Engineer: A phenylalanine on a target helix sits at the heart of this site on MazG, a bacterial nucleoside triphosphate pyrophosphohydrolase.

The target sequence is: MWDREQTHESLIRYLEEETGEFIQAVKSRDTENMKEELGDILLQVMFHSQIAKKNGKFTIDDVIDTLVSKLKRRHPHVFAGKKVDSVKEILNNWKEIKKLERRS

The starting minibinder, 75 residues long, is: QERLRRRFLRHVRFYIRLFGPEEVLEAFEDAVGAMNRLVEQLKRETGSRRLIRAAERAARGMQRNLDMVREEINQ

Co-folded model of the target and the binder:
């Protein structure tokens, strides 16, 4: 039954379908269906990561590490234990980090 | 709750047809492992108890999903 390997391209249509279903749930304010569709999108993240793992490119750990590295750069007050005195200081820190990321 | 479980398992069966049961199980095990490692990293690196608790809740939810996948494959 099963000799064909899935590719990123063979899964794109399902990602498009699940994303479209989430957008419709948002437009209809159907919060239960929104939750279900986000779960379906999460499965897509997992299986695209599995394809990348089989191809020797990256793993779901790498995906999460990339996300965490971005969050550390943008929210140093959360990761460094730094106290911030105001929302204004938090927003300024995030704006400055974004400028540095854009310079490349 | 029962509707969410049935929908989840329908998608699991779909991915089992695409990838086979071993690769589906590996994908779920890898996701749970990665989330647990994230929780441990957050405990070391952040002062935010709210962020740690949110990550722990997500990890527990993903573990429950893995348990359901294991049951489905072992039938």
């Amino acid at each position: 039954m099963w000799d064909r390997e899935q590719t990123h391209e063979s899964l794109i249509r399902y990602l498009e379908e699940e994303t479209g279903e989430f957008i419709q749930a948002v437009k209809s304010r159907d919060t239960e269906n929104m939750k279900e569709e986000l779960g379906d999108i999460l499965l897509q993240v997992m299986f695209h990561s599995q394809i990348a793992k089989k191809n020797g490119k990256f793993t779901i750990d790498d995906v999460i590490d990339t996300l965490v590295s971005k969050l550390k750069r943008r929210h140093p007050h959360v990761f460094a234990g730094k106290k911030v005195d105001s929302v204004k200081e938090i927003l300024n820190n995030w704006k400055e980090i974004k400028k540095l990321e854009r310079r490349s | 709750q029962e509707r969410l479980r049935r929908r989840f398992l329908r998608h699991v069966r779909f991915y089992i047809r695409l990838f086979g049961p071993e690769e589906v199980l590996e994908a779920f095990e890898d996701a749970v492992g990665a989330m647990n490692r994230l929780v441990e990293q957050l405990k070391r690196e952040t002062g935010s108890r709210r962020l740690i608790r949110a990550a722990e809740r997500a990890a527990r939810g993903m573990q429950r999903n893995l348990d359901m996948v294991r049951e489905e494959i072992n039938q």

How do they meet?

Analyst: The binder's first two helices gather around that phenylalanine, target F47, with salt bridges farther out. All structures and outcomes here are computed rather than measured, so real binding may differ. Each mutant is compared with the parent, the best design so far.

Engineer: What does Y15->F do in the binder's first helix?

Analyst: It is predicted to bind worse. The tyrosine rests against target L43 and F47 and hydrogen bonds to Q44. Phenylalanine lacks the hydroxyl for that bond, a likely cause, although the mutant cannot be placed reliably.

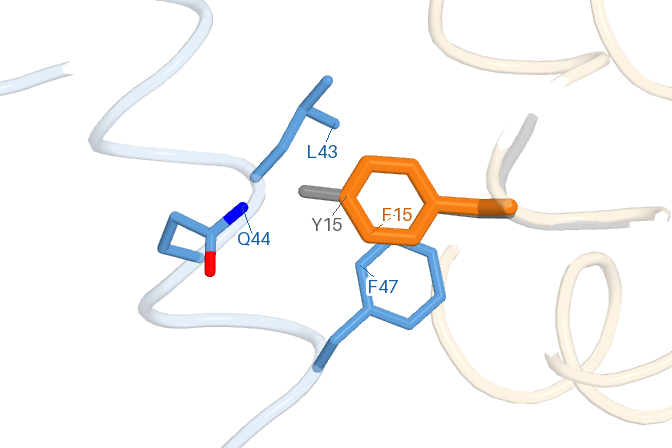
Y15->F is shown with the old side chain in gray, the new one in orange, and target L43, Q44 and F47 in blue. Each close-up shows one of several predicted models, with close polar atoms joined by dashes; some don't hold up in repeat predictions, and the text doesn't count them.

Engineer: And Y15->M?

Analyst: This is also a predicted loss, with an uncertain binding arrangement. Methionine is hydrophobic but offers neither ring nor hydroxyl. Both substitutions suggest that the bond to target Q44 matters, and tyrosine stays.

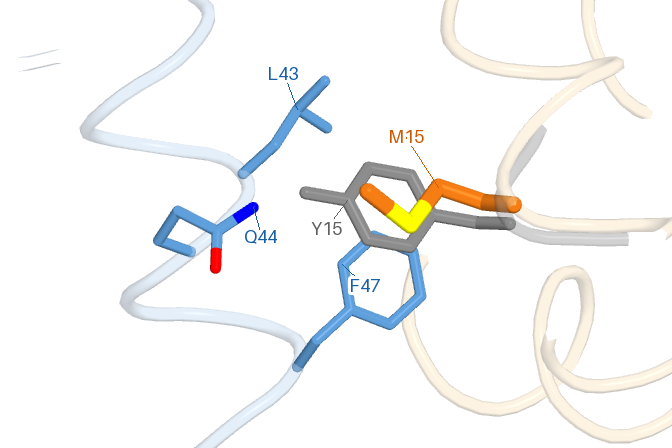
Y15->M is shown beside target L43, Q44 and F47.

Engineer: How does V24->I fare in the second helix?

Analyst: It is predicted to be damaging. Valine touches target F47, and the larger isoleucine may crowd that ring, but there is no dependable structure to confirm it.

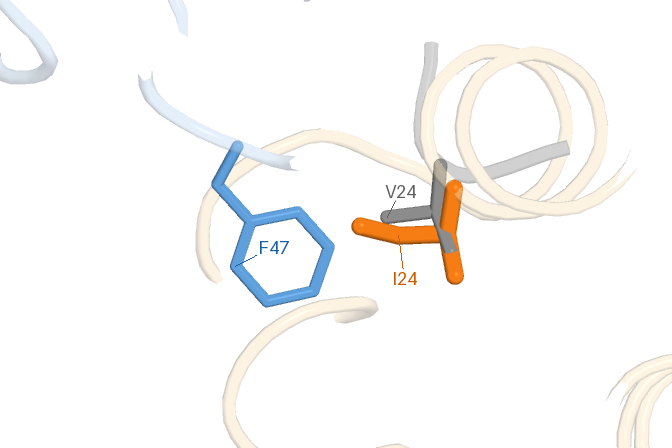
V24->I is shown next to target F47.

Engineer: What about D30->F, farther along that helix?

Analyst: The mutant is predicted to bind far more weakly. Aspartate forms a salt bridge with target K53. Trading that charge for a bulky nonpolar ring probably suits the spot poorly, though the new contacts are unresolved.

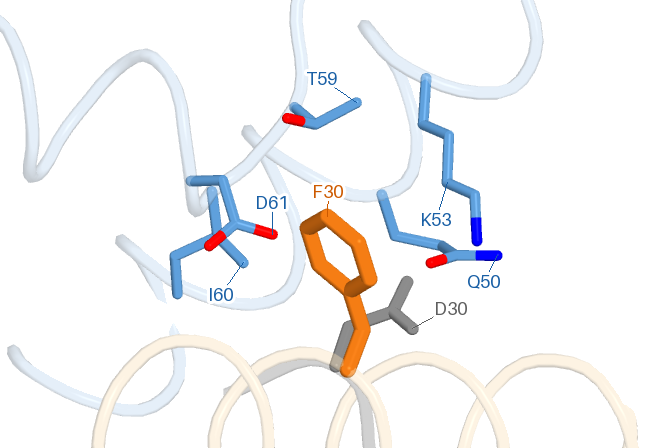
D30->F is laid onto the parent's pose near target Q50, K53, I60 and D61.

Engineer: What happens with S48->N, in the loop after the second helix?

Analyst: It brings a predicted gain and becomes the parent. Serine only grazes target V78, whereas asparagine hydrogen bonds to its backbone and touches target G81. Binder T46 gives up its own bond to that backbone and settles against target F79. The longer amide may anchor the loop better.

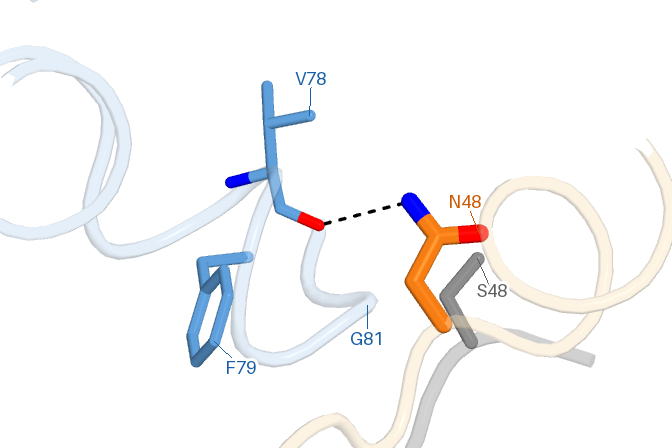
S48->N is shown with target V78, F79 and G81.

Engineer: Back in the second helix, what does D30->H do?

Analyst: It makes a poorer predicted binder. Histidine hydrogen bonds to target Q50 and lies against K53, and binder E23 gains contact with target Q50, but the salt bridge is gone. Both replacements of binder D30 remove its negative charge, which appears to be what counts.

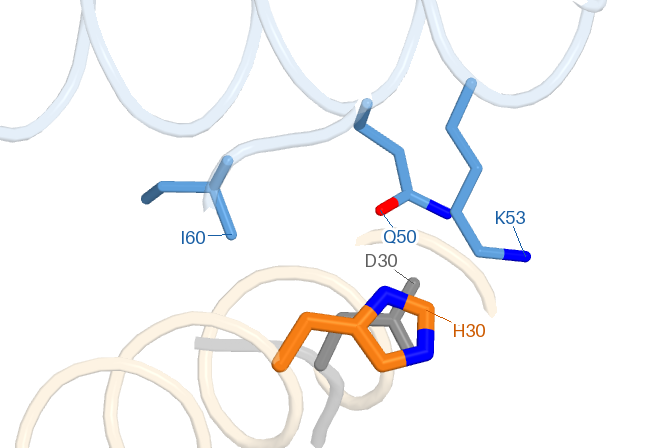
D30->H is shown with target Q50, K53 and I60.

Engineer: And A27->V, one turn earlier?

Analyst: That is predicted to bind more tightly, and it is carried forward. Valine keeps alanine's contacts with target F47 and Q50 and adds M46, plausibly filling spare hydrophobic space. Target M46 also gains contact with binder M62 while easing away from binder A31.

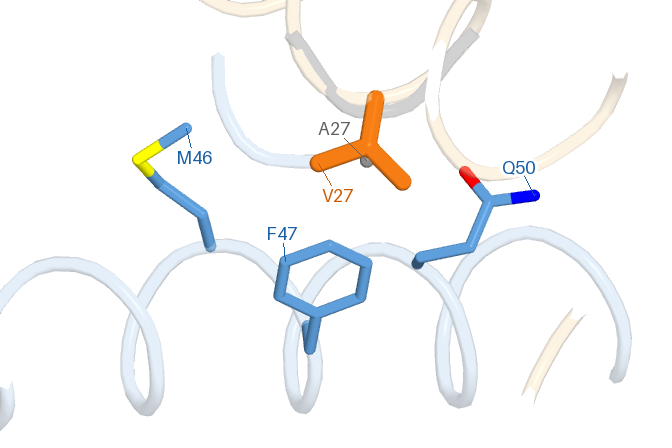
A27->V is shown against target M46, F47 and Q50.

Engineer: What comes of H11->Q in the first helix?

Analyst: The substitution is predicted to be advantageous and joins the parent. Histidine touches target D40 and hydrogen bonds to it; glutamine loses the bond but lies against both D40 and L43. Its flexibility may improve the fit, though the contacts alone do not explain the gain.

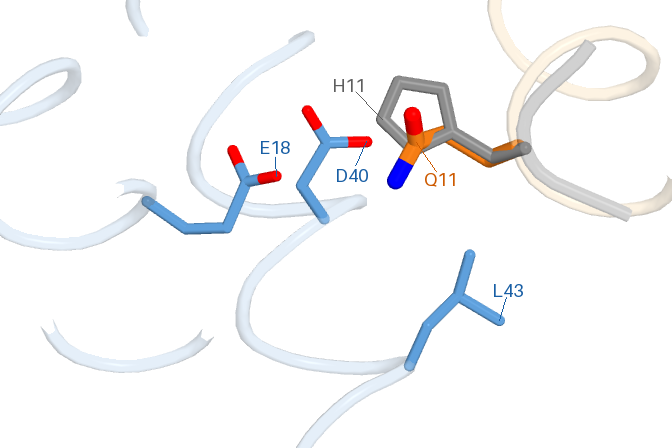
H11->Q is shown near target E18, D40 and L43.

Engineer: How about E23->D in the second helix?

Analyst: It is predicted to bind worse. Glutamate lies along target Q50 and K54, hydrogen bonding to the former and forming a salt bridge with the latter. Aspartate keeps only the bridge, and binder F28 loses touch with target F47. Reach seems to matter even when charge is preserved.

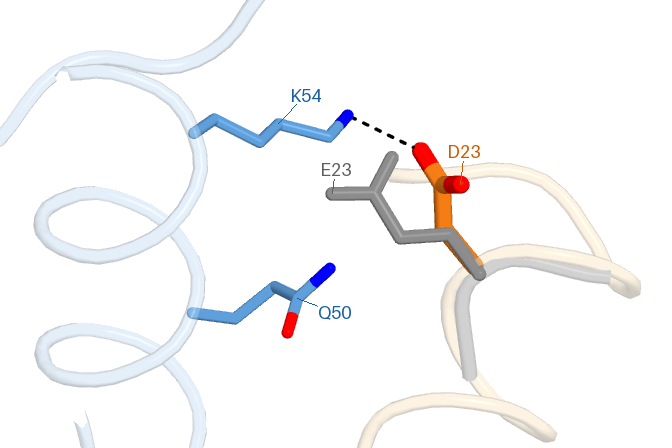
E23->D is shown beside target Q50 and K54.

Engineer: What does G47->L do in the loop?

Analyst: Predicted binding is about the same, so glycine stays. It brushes target F79, A80 and G81, while leucine finds no lasting partner. Binder E45 also loses contact with target F79, at no evident cost.

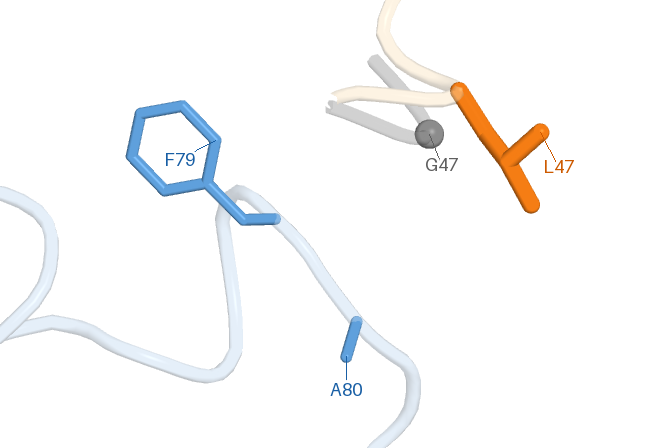
G47->L is shown near target F79 and A80.

Engineer: And E26->Q in the second helix?

Analyst: It is predicted to be tolerated, with no gain to carry forward. Glutamate's salt bridge to target K53 disappears, and glutamine makes no stable contact. Binder D30 pairs with the same lysine, which may make this bridge dispensable.

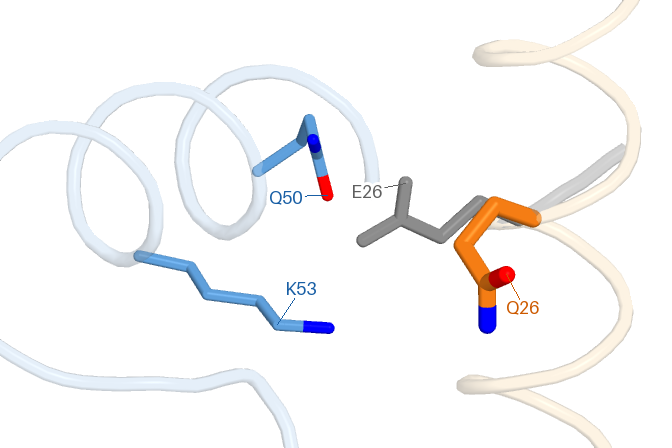
E26->Q is shown with target Q50 and K53.

Engineer: What about L18->M in the first helix?

Analyst: The prediction hardly moves, and the parent keeps leucine. Methionine preserves the contact with target Q6 and extends to L11 and Y14, so touching more residues need not improve a design.

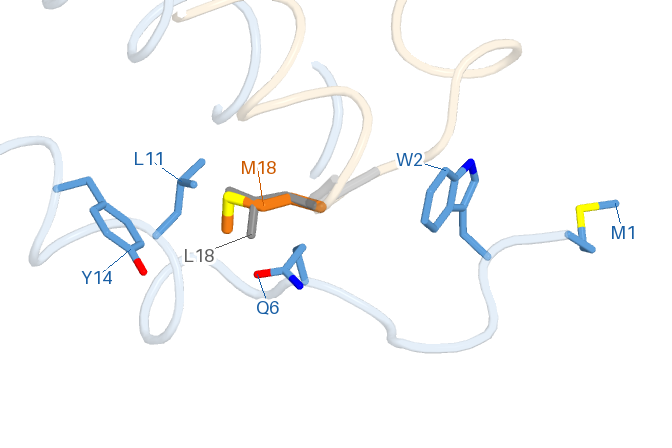
L18->M is shown among target Q6, L11 and Y14.

Engineer: How does E45->R fare at the end of the second helix?

Analyst: It is a predicted loss. Glutamate forms a salt bridge with target K72, whereas arginine puts a positive charge beside that lysine and probably repels it. The position still touches target F79, but binder L42 no longer does.

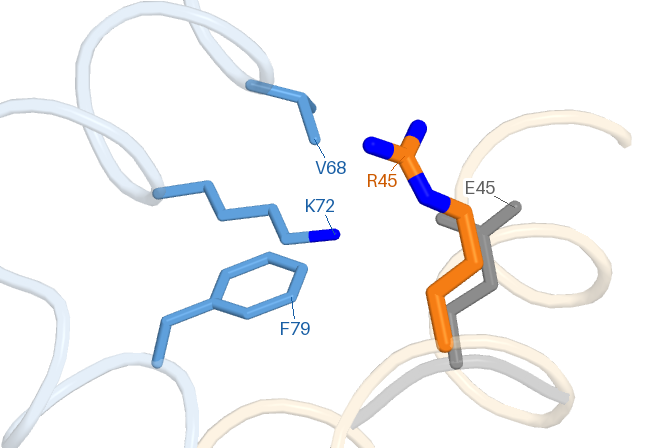
E45->R is shown with target V68, K72 and F79.

Engineer: What happens with R7->H in the first helix?

Analyst: This mutant is predicted to bind better and becomes the parent. Arginine forms salt bridges with target E36, E37 and D40. Histidine gives those up, stays against E36, and nestles onto D40 with a hydrogen bond. A compact side chain may suit this acidic patch, since exposed salt bridges compete with water and restrain a flexible arginine.

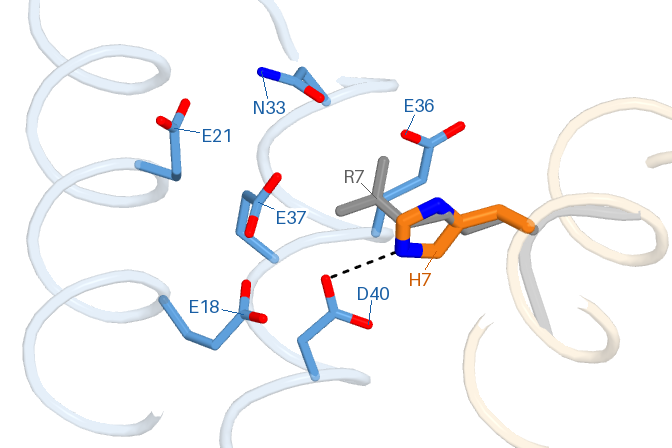
R7->H is shown facing target E36, E37 and D40.

Engineer: And A31->T in the second helix?

Analyst: It is predicted to be neutral, so alanine remains. Alanine skims target M46 and I60; threonine meets M46 more fully, without apparent benefit.

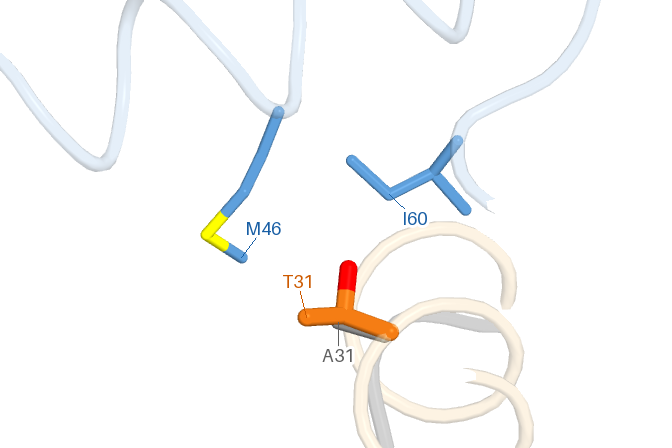
A31->T is shown beside target M46 and I60.

Engineer: What does Q1->S do at the binder's amino terminus?

Analyst: There is essentially no predicted change, and it is not kept. Glutamine has no consistent partner and serine only just reaches target E32, as suits a position on the fringe.

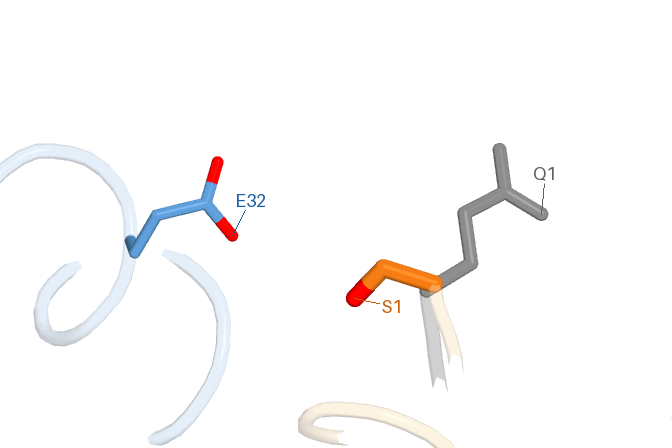
Q1->S is shown near target E32.

Engineer: How does the loop substitution G47->L fare in the current parent?

Analyst: Again it is predicted to be tolerated, and glycine stays. Leucine retains faint contact with target F79 and A80 but not G81, and binder L4 slips off target K35. The added side chain seems to find little to hold.

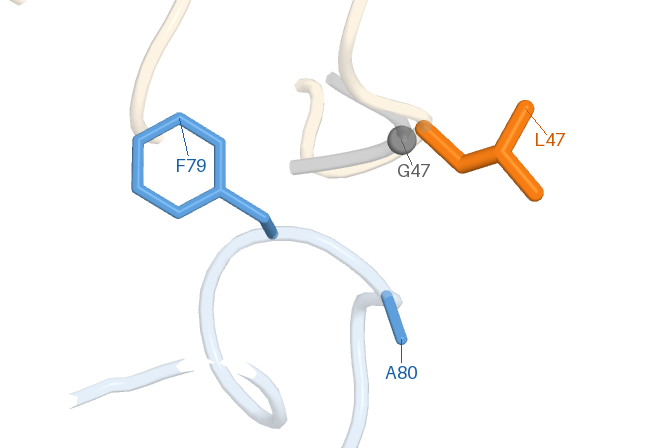
G47->L is shown alongside target F79 and A80.

Engineer: Which design ranks highest overall?

Analyst: The one combining R7->H, H11->Q, A27->V and S48->N. It is a far better predicted binder than the start, with a confidently modelled interface.

Its sequence is: QERLRRHFLRQVRFYIRLFGPEEVLEVFEDAVGAMNRLVEQLKRETGNRRLIRAAERAARGMQRNLDMVREEINQ

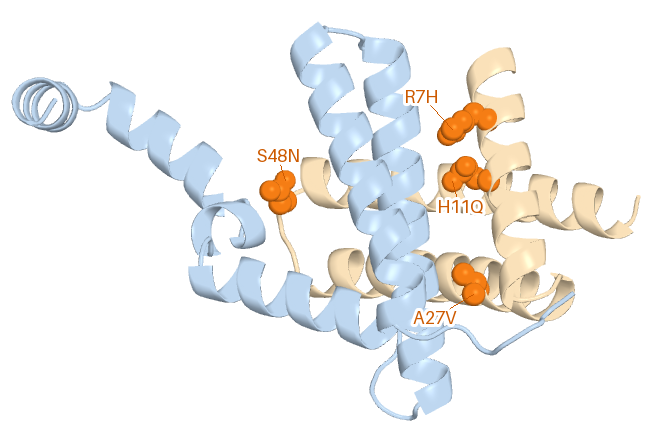
The whole complex is shown with the target in pale blue, the binder in pale orange, and side chains that differ from the start as orange spheres.

Engineer: So what does this target want from a binder?

Analyst: The predictions favor a closely fitted hydrophobic core over target L43, M46 and F47, built from binder Y15, F19, V24, V27 and F28. Position 15 does best as tyrosine, whose hydroxyl reaches target Q44, while valine is preferred over isoleucine at 24 and over alanine at 27.

Around target D40, they favor polar side chains that also pack, histidine at binder position 7 and glutamine at 11. In the loop, asparagine at 48 suits the backbone of target V78. Acidic side chains are favored opposite the target's lysines: binder E23 with K54, D30 with K53, and E45 with K72.

They argue against shortening binder E23, removing the charge at 30, especially for a bulky nonpolar ring, or reversing it at 45. Binder positions 1, 18, 26, 31 and 47 accept the substitutions tried with little predicted effect.